# Antibody substitutions against the Era KH domain

The target is the KH type-2 domain of GTPase Era from Fusobacterium nucleatum subsp. nucleatum.

Target sequence: TRDEIPHSVAIEIINVERKEGKKDKFDINIYVERDSQKGIIIGKDGKMLKEIGVEARKEIEELLGEKIYLGLWVKVKD

Starting Fv, with heavy (HC) and light (LC) chains each numbered sequentially: VH: QVQLQQSGPELVRPGVSVKISCKGSGYTSDYYQMHWVKQSHAESLEWIGVILSFDGVTNYNQKFKDKATMTVDISSSTAYLELARLTSEDSAIYYCARLHYSSDGLGYWGQGTLVTVSS VL: DIVMTQTPKFLLVSAGDKVTITCKASQSVSRYLTWYQQKPGQSPKLLIYYASRRYAGVPDRFTGSGYGTDFTFTISTVQAEDLAVYFCQQSYNILYTFGGGTKVEIK

Folding the sequences together gives this model.
């Protein structure tokens, strides 16, 4: 669990791909409660989601000690 | 309004590769998911995969992992689907489709690109 | 992969009839079920998302329902212009899958 997760957001690691000679790929779901929150997380022109992705990738790479590809997927929770 | 314009039809011989382009306009965001869909006949839609504009991260249907390569050029707002070592089974209409984030559905579709592999 | 089984494959109906199409998922997809319409010669159009919500501009004769594994799409009073192939599709996980399609023809 990450210290930077906003109170109204849940995180799920969906997939991790490891291939010899390539950076690991992580696919992560970000769950929000409402459609309006999804718009906030994505932000104008995708800026907020991009910023979240850059910061999350840095933290994961620091934790793991290796470079990765990071896919972020935003979903509205039931 | 988002519009997706795909490259024109391809008639190719078996064994060659083809690269289909999908150019977007309507510039509401340069952060998006582009999906690719194969239609072999009227009652067959197969999801090929998705590419994220952010990191170029791809996820492929396993059936297409050795056949298809998706790329994106953000500066030109163009996504590409490359199909390798074509056979007659690859003859189909190929669509690009952009995710509508509010619905998690494919809300914006290109017009389709017909690929015909002749013997 | 989550398999989407769509029935029936074909319907021949008269204008004014009710059309019902069923989509069954091999595992729960929650509400993340989308219905598309593809008229002859056209690209698919999104009709229903999140199982039951109509996309912008979609007439209210098109409805959807269901949750989990069993989903239903209905055209309450079919019109000649509704001749199309209809597809369900799950977006629960990142590996999207489509149903096998239902061709609706009007007598």
């Amino acid at each position: 669990t990450r210290d930077e997760i906003p109170h109204s957001v849940a995180i799920e690691i969906i997939n991790v791909e490891r291939k010899e000679g390539k950076k690991d790929k992580f696919d992560i779901n970000i769950y929000v409660e409402r459609d309006s929150q999804k718009g906030i997380i994505i932000g104008k022109d995708g800026k907020m989601l991009k910023e979240i992705g850059v910061e999350a990738r840095k933290e994961i790479e620091e934790l793991l000690g290796e470079k990765i590809y990071l896919g972020l997927w935003v979903k509205v929770k039931d | 309004q988002v519009q997706l314009q795909q490259s024109g039809p391809e008639l190719v011989r078996p064994g060659v590769s083809v690269k289909i382009s999908c150019k977007g306009s309507g510039y509401t965001s340069d952060y998006y998911q582009m999906h690719w869909v194969k239609q072999s006949h009227a009652e067959s839609l197969e999801w090929i995969g998705v590419i994220l504009s952010f990191d170029g991260v791809t996820n492929y249907n396993q059936k297409f992992k050795d056949k298809a390569t998706m790329t994106v050029d953000i500066s030109s707002s163009t996504a590409y689907l490359e199909l390798a070592r074509l056979t007659s089974e690859d003859s189909a209409i190929y669509y690009c489709a952009r995710l509508h984030y509010s619905s998690d559905g494919l809300g914006y579709w290109g017009q389709g690109t017909l690929v015909t592999v002749s013997s | 992969d989550i398999v989407m089984t769509q029935t029936p494959k074909f319907l021949l109906v008269s204008a004014g009839d009710k059309v019902t199409i069923t989509c069954k998922a091999s595992q729960s997809v929650s509400r993340y079920l989308t219905w598309y319409q593809q008229k002859p010669g056209q690209s698919p159009k999104l009709l229903i998302y999140y199982a039951s919500r109509r996309y912008a501009g979609v007439p209210d004769r098109f409805t959807g329902s269901g949750y989990g594994t069993d989903f239903t799409f209905t055209i309450s009073t079919v019109q000649a212009e509704d001749l199309a192939v209809y597809f369900c599709q799950q977006s629960y996980n990142i590996l999207y899958t489509f149903g096998g399609g239902t061709k609706v023809e009007i007598k």

Structures and binding outcomes here are predictions from modeled interfaces, not measurements.

## The first two HC loops

What does HC Q33R+D55G do, given that Q33 rests against target W73, while D55 forms a salt bridge with target R57 and hydrogen-bonds to the target's L70 backbone?

Prediction: Binding is reduced. No reliable pose emerges, though a lost salt bridge or a poorly fitting arginine could be responsible.

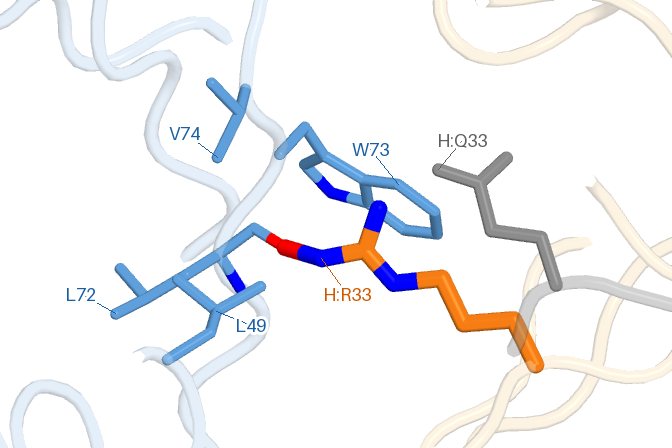
HC Q33R beside target L49, L72, W73 and V74, with the old side chain gray, the new orange and the target blue. The close-ups each come from a single predicted structure, whose polar contacts are dashed; only those that persist from model to model count as bonds in the text.

HC Y31 touches target L49, and HC L52 touches target G71 and W73. How does HC Y31K+L52F fare?

Prediction: The pair is expected to reduce affinity. The mutant cannot be placed with confidence, so the cause is unclear.

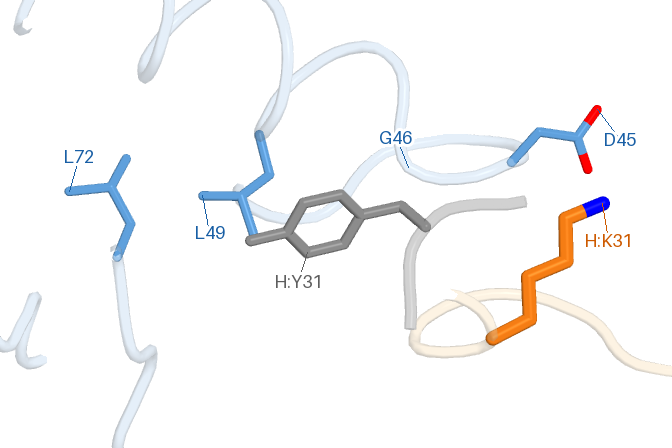
HC Y31K, overlaid on the parent's pose, with target D45, G46, L49 and L72.

## CDR-H3 and the LC loops

HC Y101 lies against target I42 and hydrogen-bonds through its backbone to target K38, while LC R31 pairs with target D78. What follows from HC Y101E + LC R31F?

Prediction: Binding is improved, and this mutant becomes the parent. HC E101 meets target G43 and K44, and LC F31 covers target V76 and D78. HC S102 and S103 gain hydrogen bonds to target D35 and K38, respectively. A better-seated CDR-H3 may contribute, but neither substitution can be credited alone.

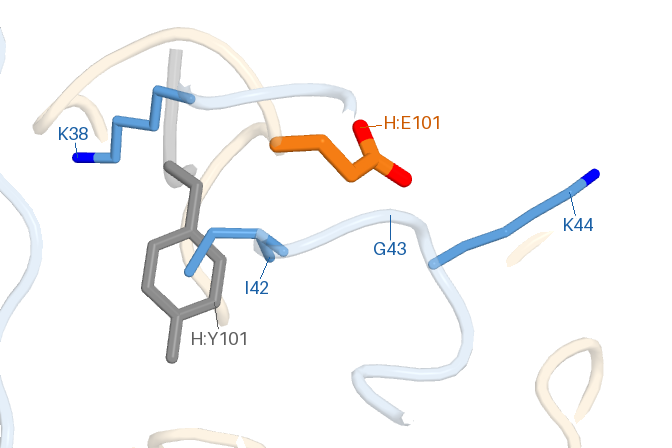
HC Y101E with target K38, I42, G43 and K44.

What about LC Y32H+Y49F+S91A? LC Y32 touches target K75 and hydrogen-bonds to the target's V76 backbone, framework LC Y49 grazes target D35, and the LC S91 backbone bonds to target K75.

Prediction: Expected affinity is reduced, with no dependable pose to inspect. Histidine may fall short of the tyrosine's contacts, though the other substitutions could matter too.

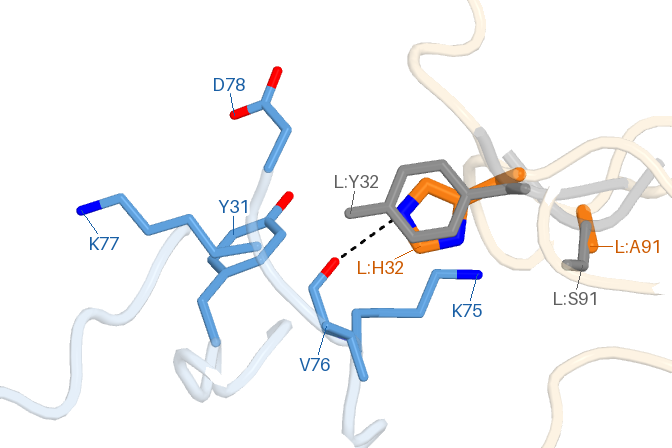
LC Y32H+S91A with target Y31 and K75 through D78.

## Around the target's strands

HC L52 contacts target G71 and W73, HC E101 contacts target G43 and K44, and LC I94 contacts target I14, D27 and W73. What does HC L52Q+E101S + LC I94P do?

Prediction: Binding is essentially unchanged, and the parent stays. In a shifted pose, HC Q52 keeps target W73 and hydrogen-bonds to the target's L72 backbone, HC S101 brushes target K38, and LC P94 retains the isoleucine's partners. Packing gained elsewhere may offset lost CDR-H1 contacts with target D45 and L49.

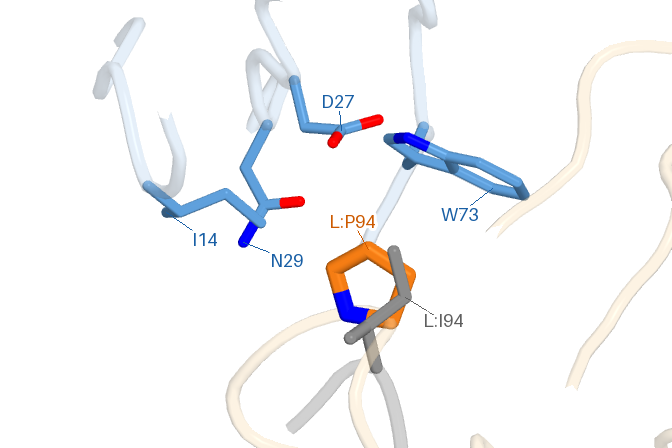
LC I94P with target I14, D27, N29 and W73.

What happens with LC Y32D alone, which replaces the ring beside target K75 and V76?

Prediction: Binding is greatly reduced, and the pose is uncertain. A nearby lysine might seem to suit aspartate, but charge apparently cannot replace tyrosine's reach and flat surface.

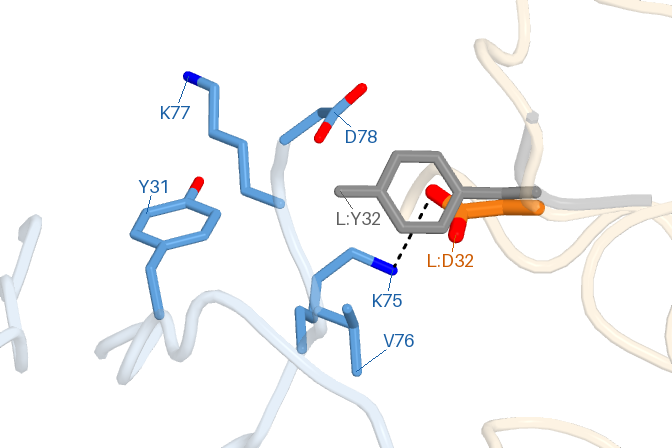
LC Y32D with target Y31 and K75 through D78.

HC N59, in CDR-H2, hydrogen-bonds to target K25. How does HC N59G compare?

Prediction: This substitution is expected to reduce affinity. No trustworthy pose results, but glycine lacks the hydrogen-bonding side chain and may also loosen the backbone.

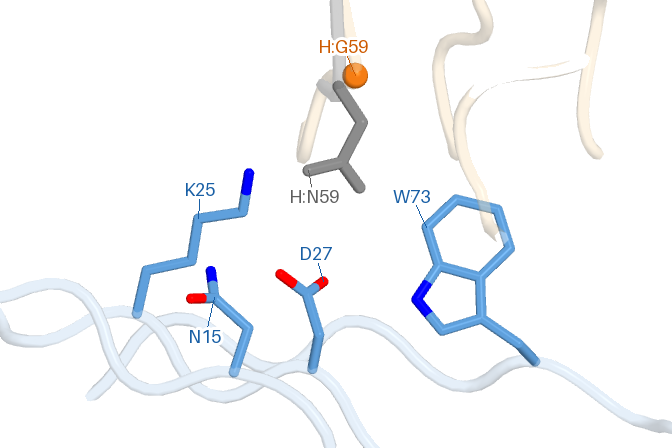
HC N59G with target N15, K25, D27 and W73.

## Around the target's helices

HC S102 touches target D35 and hydrogen-bonds to its backbone, LC S30 bonds to target D78, and the LC S91 backbone bonds to target K75. What comes of HC S102K + LC S30G+S91G?

Prediction: The combination is expected to enhance affinity and becomes the parent. HC K102 lies against target D35, LC G30 only skims target D78, and LC G91 keeps its backbone bond. HC Y31, F54 and E101 gain contacts with target I42, L49 and K38, respectively, while HC S29 loses target D45. Closer engagement of the helices may explain the joint gain.

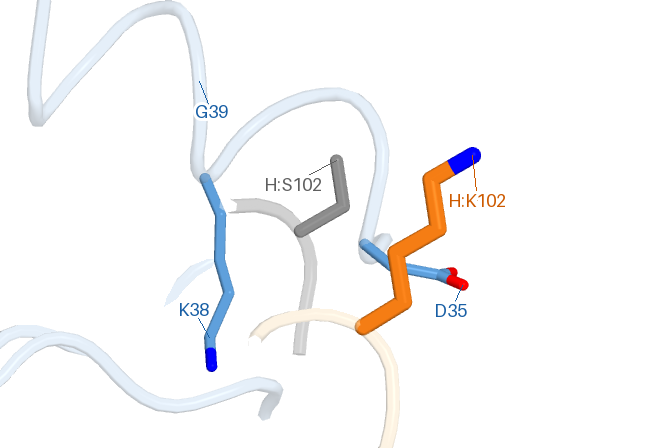
HC S102K with target D35, K38 and G39.

HC F54, in CDR-H2, sits against target L49 and K50. What does HC F54I change?

Prediction: Binding is improved, making this the new parent. Isoleucine touches the same residues, so the contacts do not explain the gain. Its compact, branched shape may fit better.

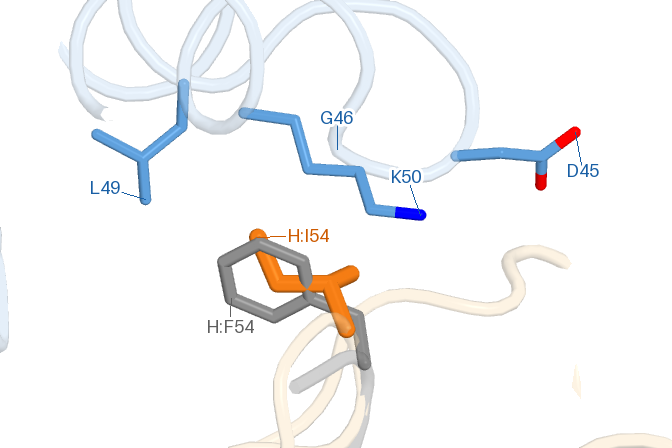
HC F54I with target D45, G46, L49 and K50.

How does HC Y31H + LC G91P fare, where the tyrosine spans target I42, G46 and L49 and the glycine backbone bonds to target K75?

Prediction: A large reduction in affinity is expected. LC P91 keeps the bond, but HC H31 and I54 both lose target L49. HC D104 loses its salt bridge to target K75, although LC R53 gains one to target D35. The smaller ring, the rigid proline or both may be responsible.

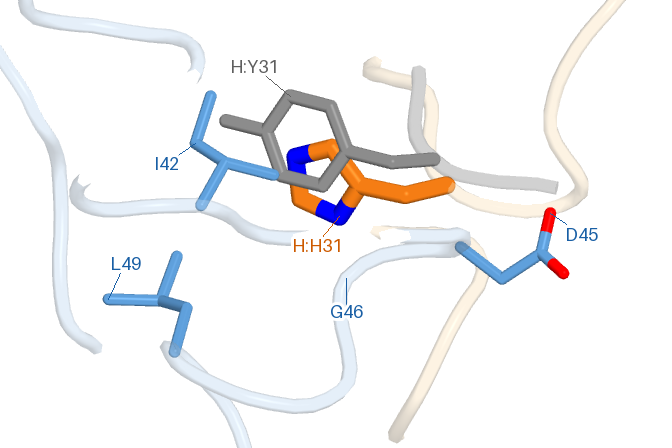
HC Y31H with target I42, D45, G46 and L49.

HC E101 now holds target K38 by a salt bridge and a backbone hydrogen bond. What is the effect of HC E101F?

Prediction: Binding is reduced. Phenylalanine keeps the backbone bond and touches target K38, G39 and I42, but cannot form the salt bridge, and HC D104 loses its bridge to target K75. In this parent, charge pairing seems worth more than added packing.

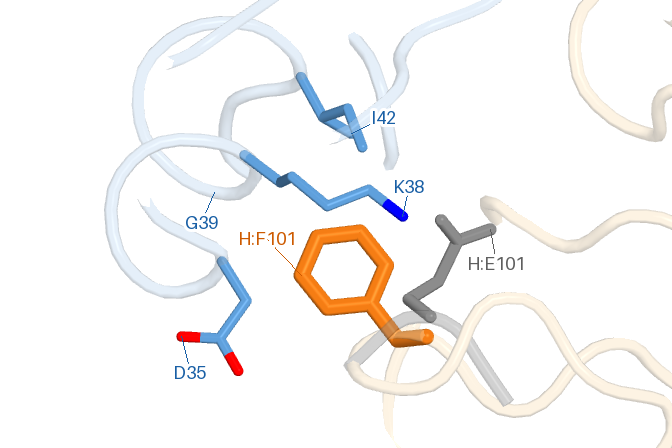
HC E101F with target D35, K38, G39 and I42.

## The target's C-terminal stretch

HC L52 leans on target W73, while LC Y32 touches target K75 and D78 and bonds to the target backbone at V76 and D78. What about HC L52V + LC Y32D?

Prediction: Binding is sharply reduced, with no convincing pose. LC Y32D alone has a similar effect in an earlier parent and may suffice here, leaving the valine's role unknown.

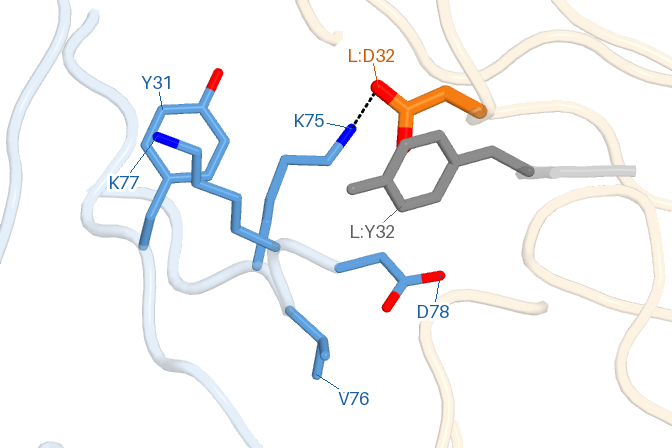
LC Y32D with target Y31 and K75 through D78.

## CDR-H3 and CDR-H2

HC D104 forms salt bridges with target K38 and K75. What follows from HC D104S?

Prediction: It is expected to reduce affinity greatly. Serine offers only a hydrogen bond to target K38. HC Y31, I54 and E101 also lose contacts, while LC Y50 gains target D35. The carboxylate probably anchors the interface between the lysines.

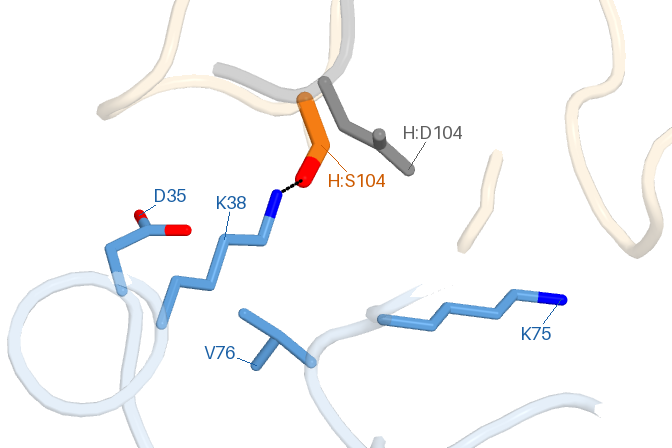
HC D104S with target D35, K38, K75 and V76.

HC K102 rests against target D35. What happens when HC K102S restores the starting residue?

Prediction: Binding is reduced. Serine still touches target D35, and LC Y50 gains a hydrogen bond there, but HC E101 loses its salt bridge to target K38. Lysine may help position the loop while complementing the nearby acid.

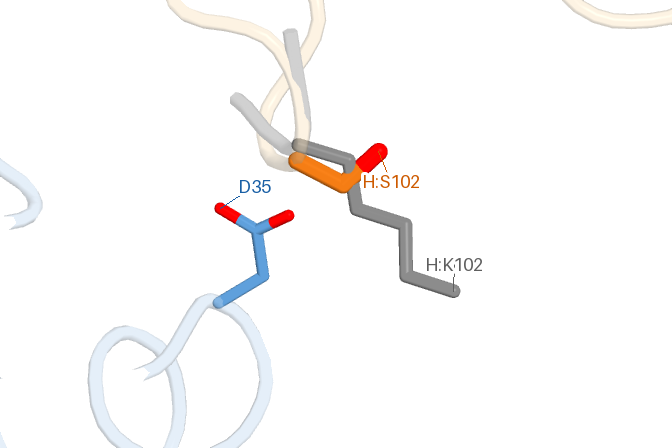
HC K102S with target D35.

HC I54 contacts target L49 and K50. How does its isomer fare in HC I54L?

Prediction: Leucine is expected to reduce affinity. It keeps target K50 but trades target L49 for G46, and HC D30 loses its packing against target D45. Since isoleucine also outperforms phenylalanine, shape seems to matter beyond hydrophobicity.

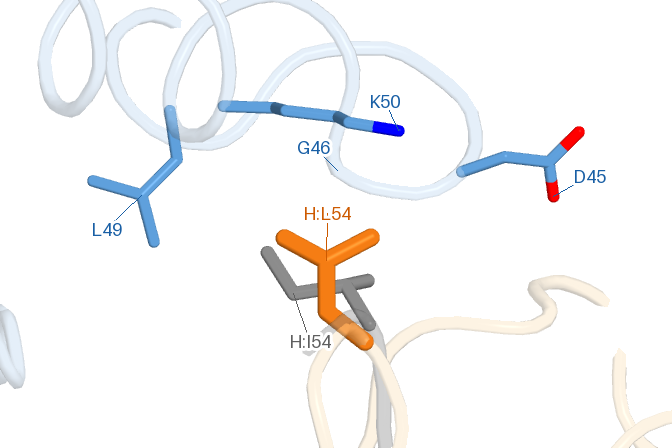
HC I54L with target D45, G46, L49 and K50.

## The whole interface

The best design carries HC F54I+Y101E+S102K and LC S30G+R31F+S91G. Its predicted binding is greatly improved over the start, with moderate confidence in the modeled interface.

Final sequence: VH: QVQLQQSGPELVRPGVSVKISCKGSGYTSDYYQMHWVKQSHAESLEWIGVILSIDGVTNYNQKFKDKATMTVDISSSTAYLELARLTSEDSAIYYCARLHEKSDGLGYWGQGTLVTVSS VL: DIVMTQTPKFLLVSAGDKVTITCKASQSVGFYLTWYQQKPGQSPKLLIYYASRRYAGVPDRFTGSGYGTDFTFTISTVQAEDLAVYFCQQGYNILYTFGGGTKVEIK

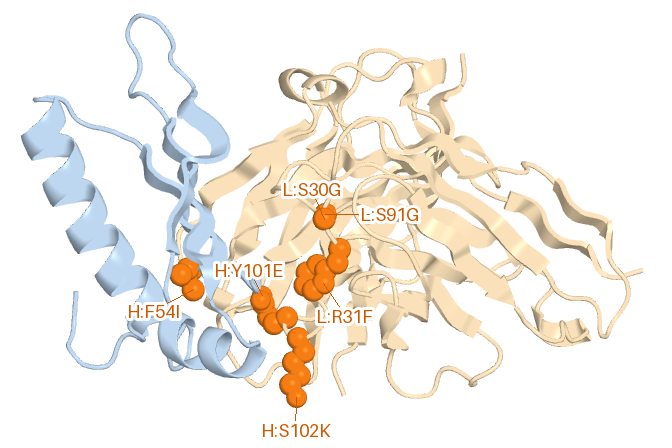
The final complex, with the target pale blue, the binder pale orange and side chains that differ from the start as orange spheres.

What does this target want from a binder?

The predictions favor a charged CDR-H3: HC D104 between target K38 and K75, HC E101 beside target K38, and HC K102 against target D35. They favor tyrosine at LC 32 for packing and hydrogen bonds along target K75 to D78, isoleucine at HC 54 against target L49, and asparagine at HC 59 near target K25 and D27.

HC Y31 on the helices, and HC Q33, HC L52 and LC I94 around target W73, also carry the modeled interface. Their individual requirements are less certain, as are those at LC 30, 31 and 91, because they change only in combinations.

The predictions argue most clearly against aspartate at LC 32 and serine at HC 104. They also disfavor glycine at HC 59, leucine at HC 54, phenylalanine at HC 101 and serine at HC 102.